Student: The target is aspartate carbamoyltransferase from Burkholderiales: MRFTLTALTLFAAANVWAGQPHGALERRQETVAQRGAEVMPFELAATVHMFKKTADGGIQQVVARDRSDATQIRLIRRHLREIQQEFMRRDFSSPATIHGNDMPGLATLRNAKPDELLVYYRNVAAGAELVYHGSDAETIKAVHQWFDAQVSDHGADAIEMHHHHSK

The starting binder is a nanobody: QVQLQESGGGLVQAGGSLRLSCAVSGITFSLYAMYWYRQAPGKQRELVAIILPEGFTYYADSAKGRFTISRDNTKNTVYLQMDNLKPEDTAVYYCNARLINVKYWGQGTQVTVSS

A model of the two together, with the target as the first chain:
């Protein structure tokens, strides 16, 4: 079954990449949707993806819309555990396949030493989350930039949540 | 005034164990991520282990399976239990506390592992 992670729904990005024409953004979101459907094992339309910037990094949460859908919940948790391990070894190929190699902040994250960026997994009700912990301002900024770009690329399928620094 | 005070180092034979402690004062300890680093003479300082405020731990490859980091927020102390010590573990061990842009270092404690 195709995943519809992305972009064909209503656009709600808090931060779009500067200087893009209107038609280019829509085509980009459609491309991200298609690639997301090839990469993720769960049904995007059956899930909610949330990106929350925090004072020391960020939280990426994925939950099933139907809290009783055990199959989607298991697929979400398996996928997020896999990408947590990939990100800890600085393998960002899955999101790069979806979004490209030039996402804001990604170069900094890809080059971060273990003591500069940690990514860890937690179960949550109906899904899972990845918690990103940056140890310095440059790494934290990179997480924030990367989250904003992901929200922009996914349009209405991704949600930006409240920041810890009350801005 | 912030103080990080390491203790528990010393001389131990290969295969032995040591427990390092780092007592912290002058900060709200429960908010800080705590780190252990080590530095052998003539080498760069290297990460050994991390424990986040929430309890998540990370170990460098050289430490996995042999070292255990823990924290006691009621005593404002982070620990490094080191088992099955090897001569290659000989170094000065430093604790480090971090919150966003704030970093504090201890003075270090010497660990020497003899053959």
């Amino acid at each position: 079954m195709r995943f519809t992670l992305t972009a064909l729904t209503l656009f709600a990005a808090a931060n779009v990449w500067a200087g893009q024409p209107h038609g280019a953004l829509e085509r980009r979101q459609e491309t991200v949707a298609q690639r997301g459907a090839e990469v993720m094992p769960f049904e995007l339309a059956a899930t909610v993806h949330m990106f929350k910037k925090t004072a020391d990094g960020g939280i990426q949460q994925v939950v099933a819309r139907d809290r009783s859908d055990a199959t989607q919940i298991r697929l979400i948790r398996r996928h997020l555990r896999e990408i947590q391990q990939e990100f800890m070894r600085r393998d960002f190929s899955s999101p790069a396949t979806i979004h490209g190699n030039d996402m804001p902040g990604l170069a900094t994250l890809r080059n971060a030493k273990p003591d500069e960026l940690l990514v860890y997994y937690r179960n949550v009700a109906a899904g899972a989350e990845l918690v990103y912990h940056g140890s310095d301002a440059e790494t934290i900024k990179a997480v924030h930039q990367w989250f904003d770009a992901q929200v922009s690329d996914h349009g209405a399928d991704a949600i930006e949540m409240h920041h810890h620094h009350s801005k | 005034q912030v103080q990080l005070q390491e203790s528990g180092g010393g001389l131990v034979q290969a295969g032995g164990s040591l427990r390092l402690s780092c007592a912290v004062s002058g900060i709200t300890f429960s908010l800080y991520a705590m780190y252990w680093y080590r530095q052998a003479p003539g080498k760069q300082r290297e990460l050994v282990a991390i424990i986040l405020p929430e309890g998540f731990t990370y170990y460098a490859d050289s430490a996995k399976g042999r070292f255990t980091i823990s924290r006691d927020n009621t005593k404002n102390t982070v620990y490094l239990q080191m088992d099955n010590l090897k001569p290659e573990d000989t170094a000065v061990y430093y604790c480090n506390a971090r919150l966003i842009n704030v970093k504090y270092w201890g003075q270090g404690t010497q660990v020497t592992v003899s053959s």

How does it sit on the target?

Tutor: The structures and binding changes here all come from computation, with nothing measured. Numbering is sequential along each chain, not by an antibody scheme.

The binder's CDR2 residues I50, L52, F56 and Y58 gather around target L118, variously reaching M88, P114, Y120 and H133 as well, while binder E54 hydrogen-bonds to target Y120. Binder Y35, Y37, L47 and R98 surround D115 in a target loop. In CDR3, I100 rests on target I140, and N101 hydrogen-bonds to the backbone of target A137.

Student: Binder R98 forms a salt bridge with target D115. Is the interaction likely to be reinforced by R98N?

Tutor: Yes, it is predicted to be greatly reinforced, and this variant becomes the working design. N98 only grazes target S135, while binder I100 and N101 gain contact with target D136. The shorter side chain may let CDR3 settle in a way that outweighs the lost salt bridge.

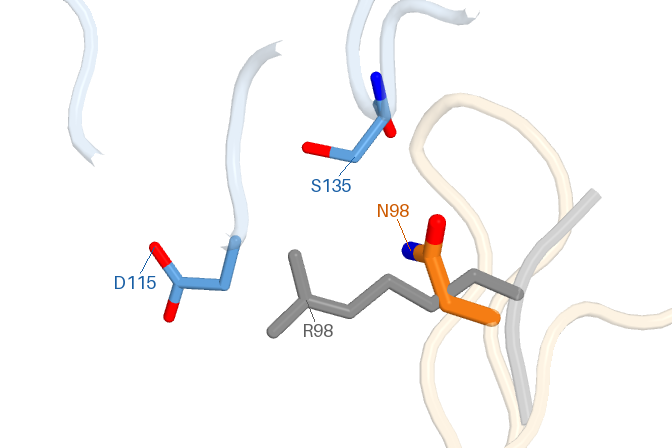
R98N is shown near target D115 and S135, with the old side chain gray, the new one orange and target residues blue. Dashes in these pictures mark polar contacts in a single prediction; a bond that most other predictions lack is treated as absent in the text.

Student: Binder F56 lies against target L118 and Y120, and N98 brushes target S135. Would I regret ordering F56Y with N98R?

Tutor: Probably; predicted binding gets worse, so the working design stands. Y56 keeps both partners, but R98 only skims target D115 and S135, and binder I100 and N101 lose their packing on target D136. That suggests arginine is the problem, though this pair cannot separate the mutations.

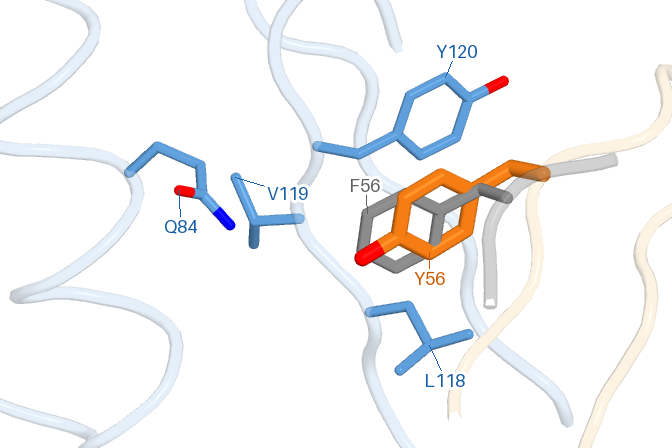
F56Y is shown with target Q84, L118, V119 and Y120.

Student: Predict the direction in which F56M shifts affinity, replacing the ring that lies on target L118 and Y120.

Tutor: Downward; computed affinity drops sharply. M56 touches target Y120 and V131 but leaves target L118, as does binder L52. A flexible chain probably covers this patch of strand less well than a flat ring.

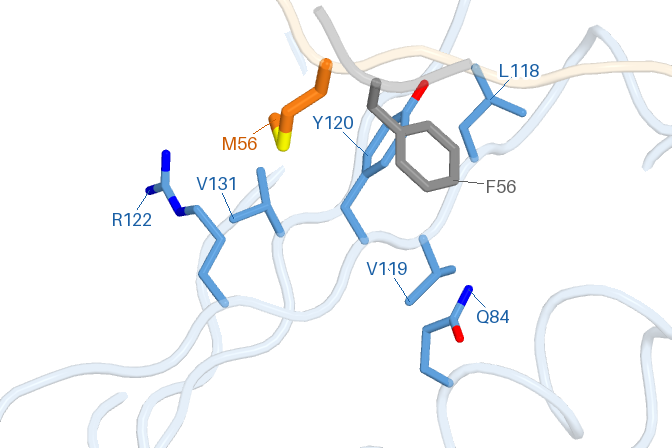
F56M is shown with target L118, Y120 and V131.

Student: Binder L52 nestles against target L118, Y120 and H133. Does L52H strengthen the binder's hold?

Tutor: No, modelled binding gets much weaker. The variant cannot be placed reliably, so its contacts are unknown. A polar ring may be a poor substitute for leucine in this largely hydrophobic spot.

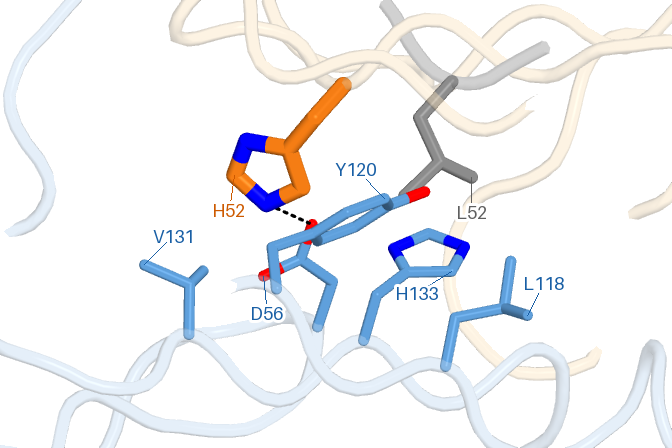
L52H is shown with target L118, Y120 and H133.

Student: Besides L52 in that spot, there is binder I100 on target D136 and I140. Are L52I and I100L together likely to reinforce the interaction?

Tutor: No, it is predicted to be badly undermined, with no dependable binding arrangement. Both mutations preserve size and hydrophobicity, so branching may matter, but neither can be blamed individually.

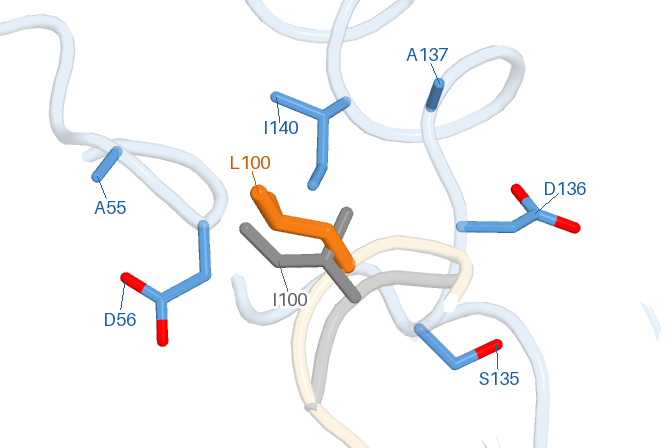
I100L is shown with target A55, D136 and I140.

Student: A33, in CDR1, makes only glancing contact with target H133. Is A33L something I'd regret ordering?

Tutor: Probably; expected binding gets far worse, and the binder's placement becomes uncertain. My inference is that there is little room for anything larger than alanine.

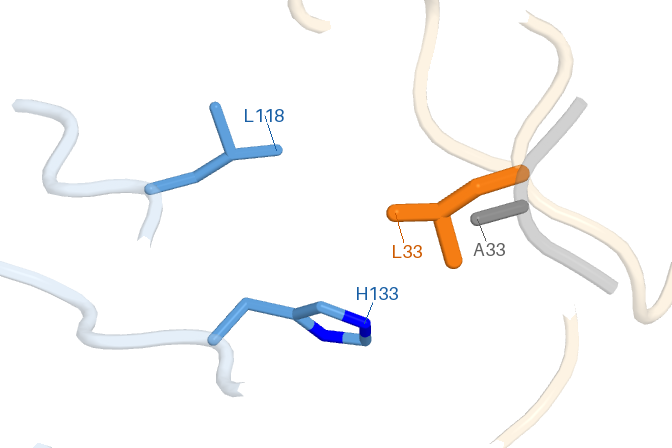
A33L is shown with target L118 and H133.

Student: Binder E54 hydrogen-bonds to target Y120 but sits near the like charge of target D56, while binder L52 contacts target L118, Y120 and H133. Which way do L52F and E54P together shift affinity?

Tutor: Steeply downward, in the prediction, and no trustworthy pose emerges. Phenylalanine could crowd the site, while proline cannot make glutamate's hydrogen bond and could distort CDR2. Either or both may be responsible.

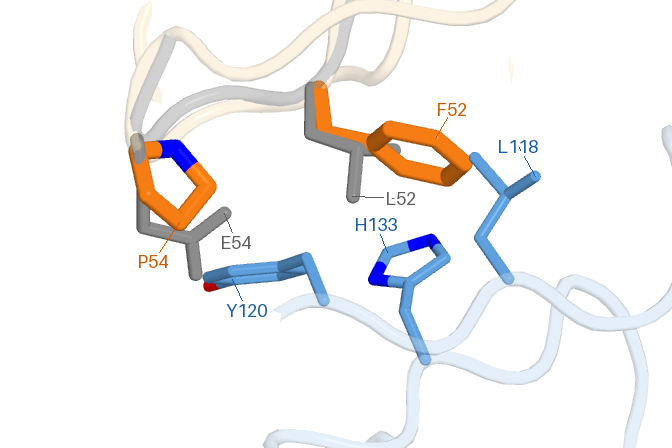
L52F and E54P are shown overlaid on the earlier design's pose, with target L118, Y120 and H133.

Student: Binder N98 hardly reaches target S135. Does N98H strengthen the hold?

Tutor: No, predicted binding is much weaker. H98 presses against target S135 and hydrogen-bonds to its backbone, but binder I100 loses contact with target D136. The ring may displace CDR3 at a cost that the new bond cannot repay.

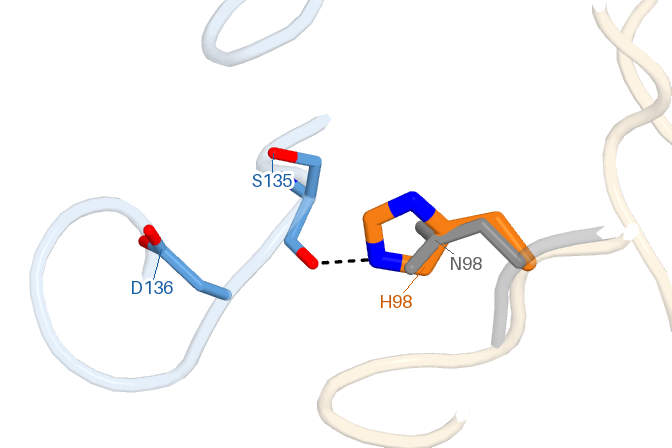
N98H is shown with target S135 and D136.

Student: Back at binder A33, just touching target H133, is A33H likely to reinforce the interaction?

Tutor: No, the model has it severely undermined. H33 hydrogen-bonds to target D56, and binder E54 to target H133, but binder L52 comes off target Y120. As with leucine, extra bulk here seems to disturb the fit.

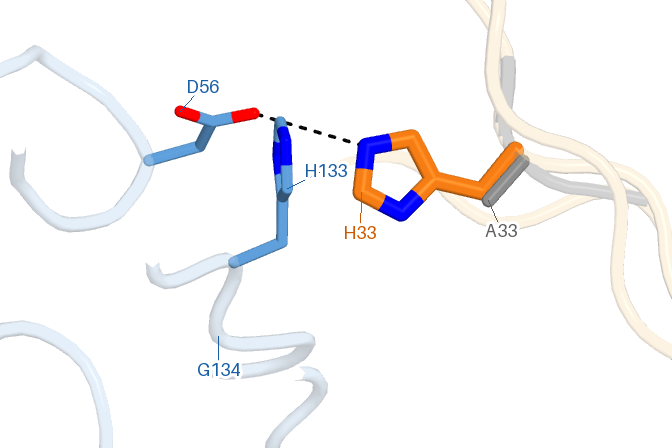
A33H is shown with target D56, H133 and G134.

Student: The working design still carries only R98N, with F56 on target L118 and Y120. Would I regret ordering F56Y alone?

Tutor: No, it improves predicted binding and joins the working design. Y56 keeps the same partners, while binder I100 loses its packing on target D136, so the contacts don't explain the gain. The result does point to N98R as the liability in the earlier pair.

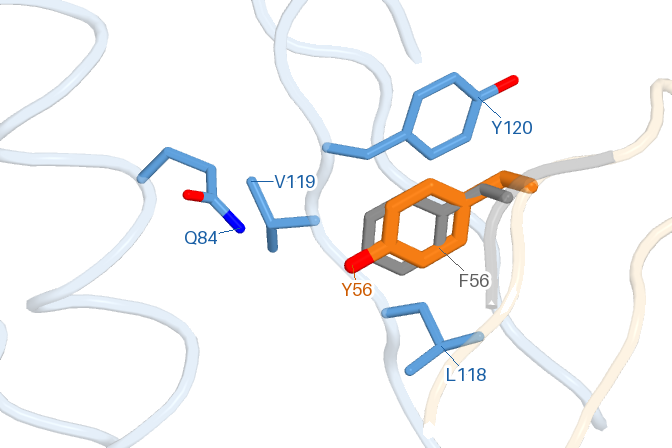
F56Y is shown beside target Q84, L118, V119 and Y120.

Student: L99, in CDR3, has no lasting contact with the target. Predict how L99R shifts affinity.

Tutor: Upward; computed affinity rises, and the mutation is kept. R99 has no consistent partner either, so contacts offer no explanation. Arginine might suit an exposed position better or influence the loop's shape.

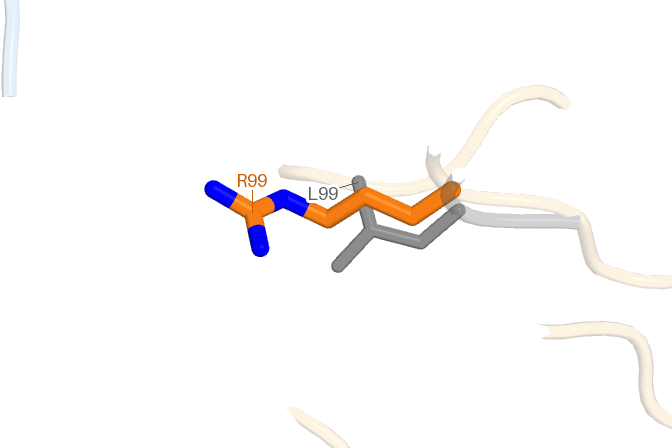
L99R is shown with no target residue near enough to draw.

Student: Binder N101 now only skims target S135, D136 and A137, and binder K103 grazes target S135. Do N101G and K103R strengthen the hold?

Tutor: Yes, modelled binding strengthens, and both enter the working design. G101 makes a backbone-to-backbone hydrogen bond with target S135, R103 lightly touches target S135 and D136, and binder I100 gains target A55. Glycine may let the backbone approach more closely, though neither mutation is tested alone.

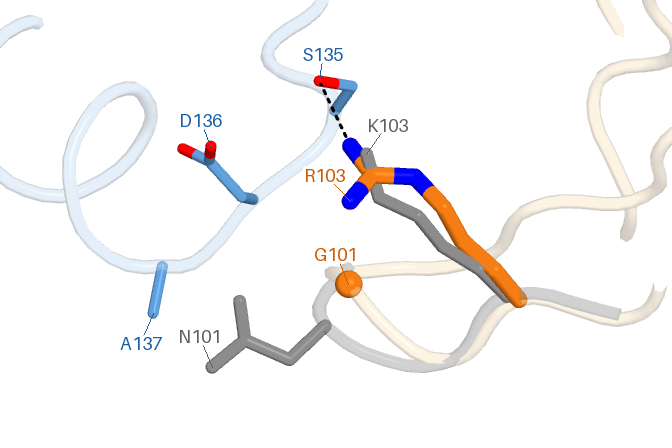
N101G and K103R are shown with target S135, D136 and A137.

Student: Binder I100 now rests on target A55 and I140, and N98 still brushes target S135. Are N98Y and I100Y likely to reinforce the interaction?

Tutor: No, it is predicted to be heavily undermined. Y98 contacts target S135 and hydrogen-bonds to the backbone of target D136, while Y100 trades target I140 for D56. Binder Y35 and R103 gain hydrogen bonds to target S135, but G101 loses its own. The two rings probably rearrange CDR3 unfavorably, with each one's share unknown.

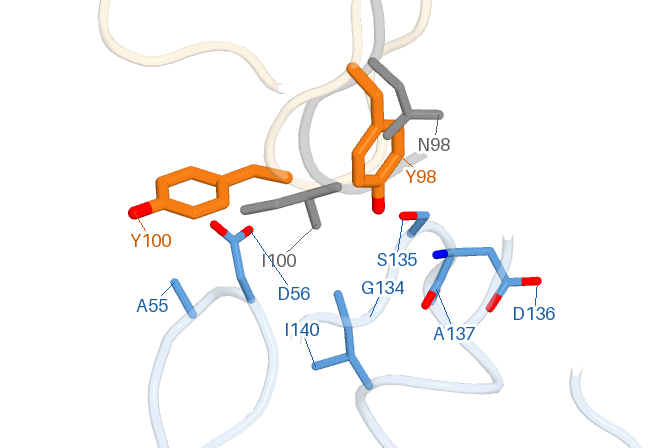
N98Y and I100Y are shown with target A55, D56, S135, D136 and I140.

Student: Binder Y56 spans target L118 and Y120. Is Y56R something I'd regret ordering?

Tutor: Probably; expected binding gets much worse. R56 retains only target Y120. Binder E54 loses its hydrogen bond to that residue, and binder I100 leaves target A55. As with methionine, giving up the aromatic ring and its contact with target L118 looks costly.

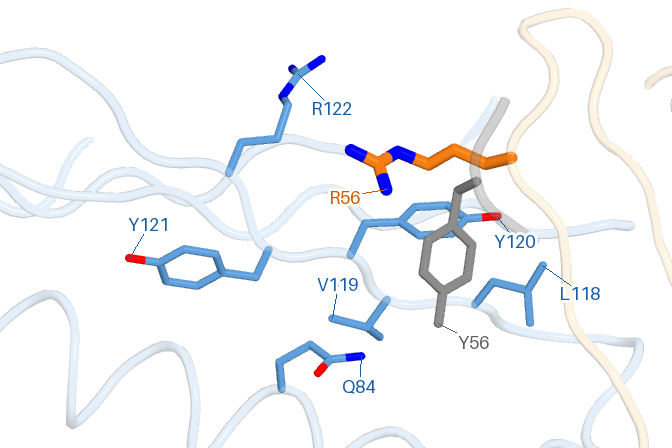
Y56R is shown with target L118, Y120 and R122.

Student: Binder I50 touches target D115 and L118, and Y56 covers target L118 and Y120. Which way do I50S and Y56F shift affinity?

Tutor: Downward; predicted affinity drops, so neither is kept. The binder shifts, with S50 hydrogen-bonding to target Y120 and F56 lying on target Y120, R122 and V131. Binder Y35 and N98 gain hydrogen bonds to target H133, but binder Y35, L52 and E54 lose their respective interactions with target D115, L118 and Y120. Serine may remove a hydrophobic anchor, although Y56F also undoes an earlier gain.

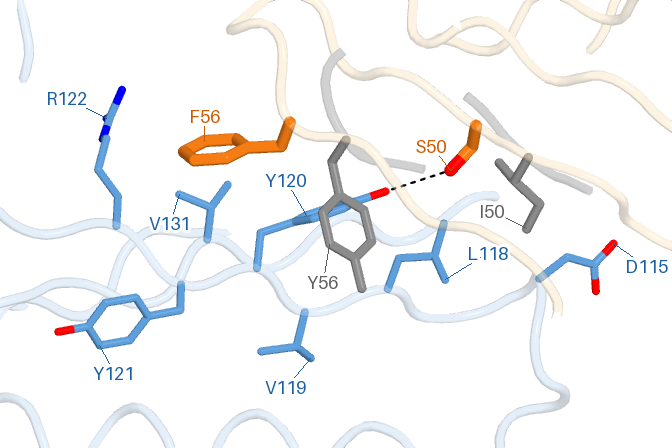
I50S and Y56F are shown with target D115, L118, Y120, R122 and V131.

Student: Which design comes out best overall?

Tutor: The one carrying F56Y, R98N, L99R, N101G and K103R: QVQLQESGGGLVQAGGSLRLSCAVSGITFSLYAMYWYRQAPGKQRELVAIILPEGYTYYADSAKGRFTISRDNTKNTVYLQMDNLKPEDTAVYYCNANRIGVRYWGQGTQVTVSS

It is predicted to bind far better than the starting design, and its interface is modelled with confidence.

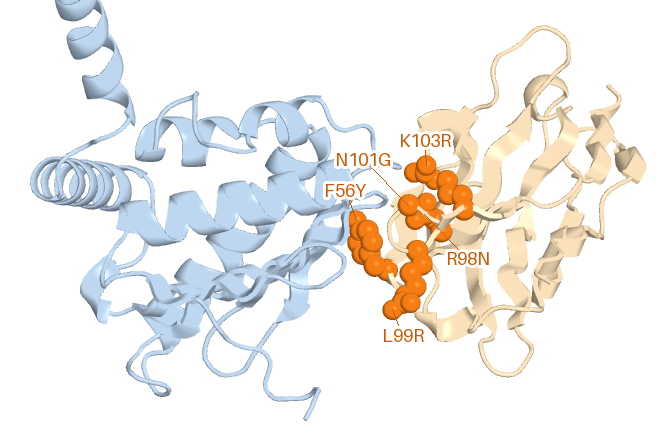
The final complex is shown with the target pale blue, the binder pale orange and side chains that differ from the start as orange spheres.

Student: What does this target want from a binder?

Tutor: The predictions favor closely fitted hydrophobic cover over target L118 and Y120. On the binder, that means leucine at 52 and an aromatic ring at 56, preferably tyrosine, supported by I50, Y58 and the hydrogen bond from E54. Binder Y35, Y37 and L47 hold target D115, though they and Y58 are never varied.

In CDR3, they favor compact asparagine at 98, arginine at 99, and G101 together with R103. In that setting, binder I100 rests on target A55 and I140, and the glycine backbone bonds to target S135.

They disfavor bulk at binder positions 33 and 98, losing the ring at 56, and every tested variant that replaces L52. An extra hydrogen bond or salt bridge is not worth pursuing here when it comes at the expense of the surrounding packing.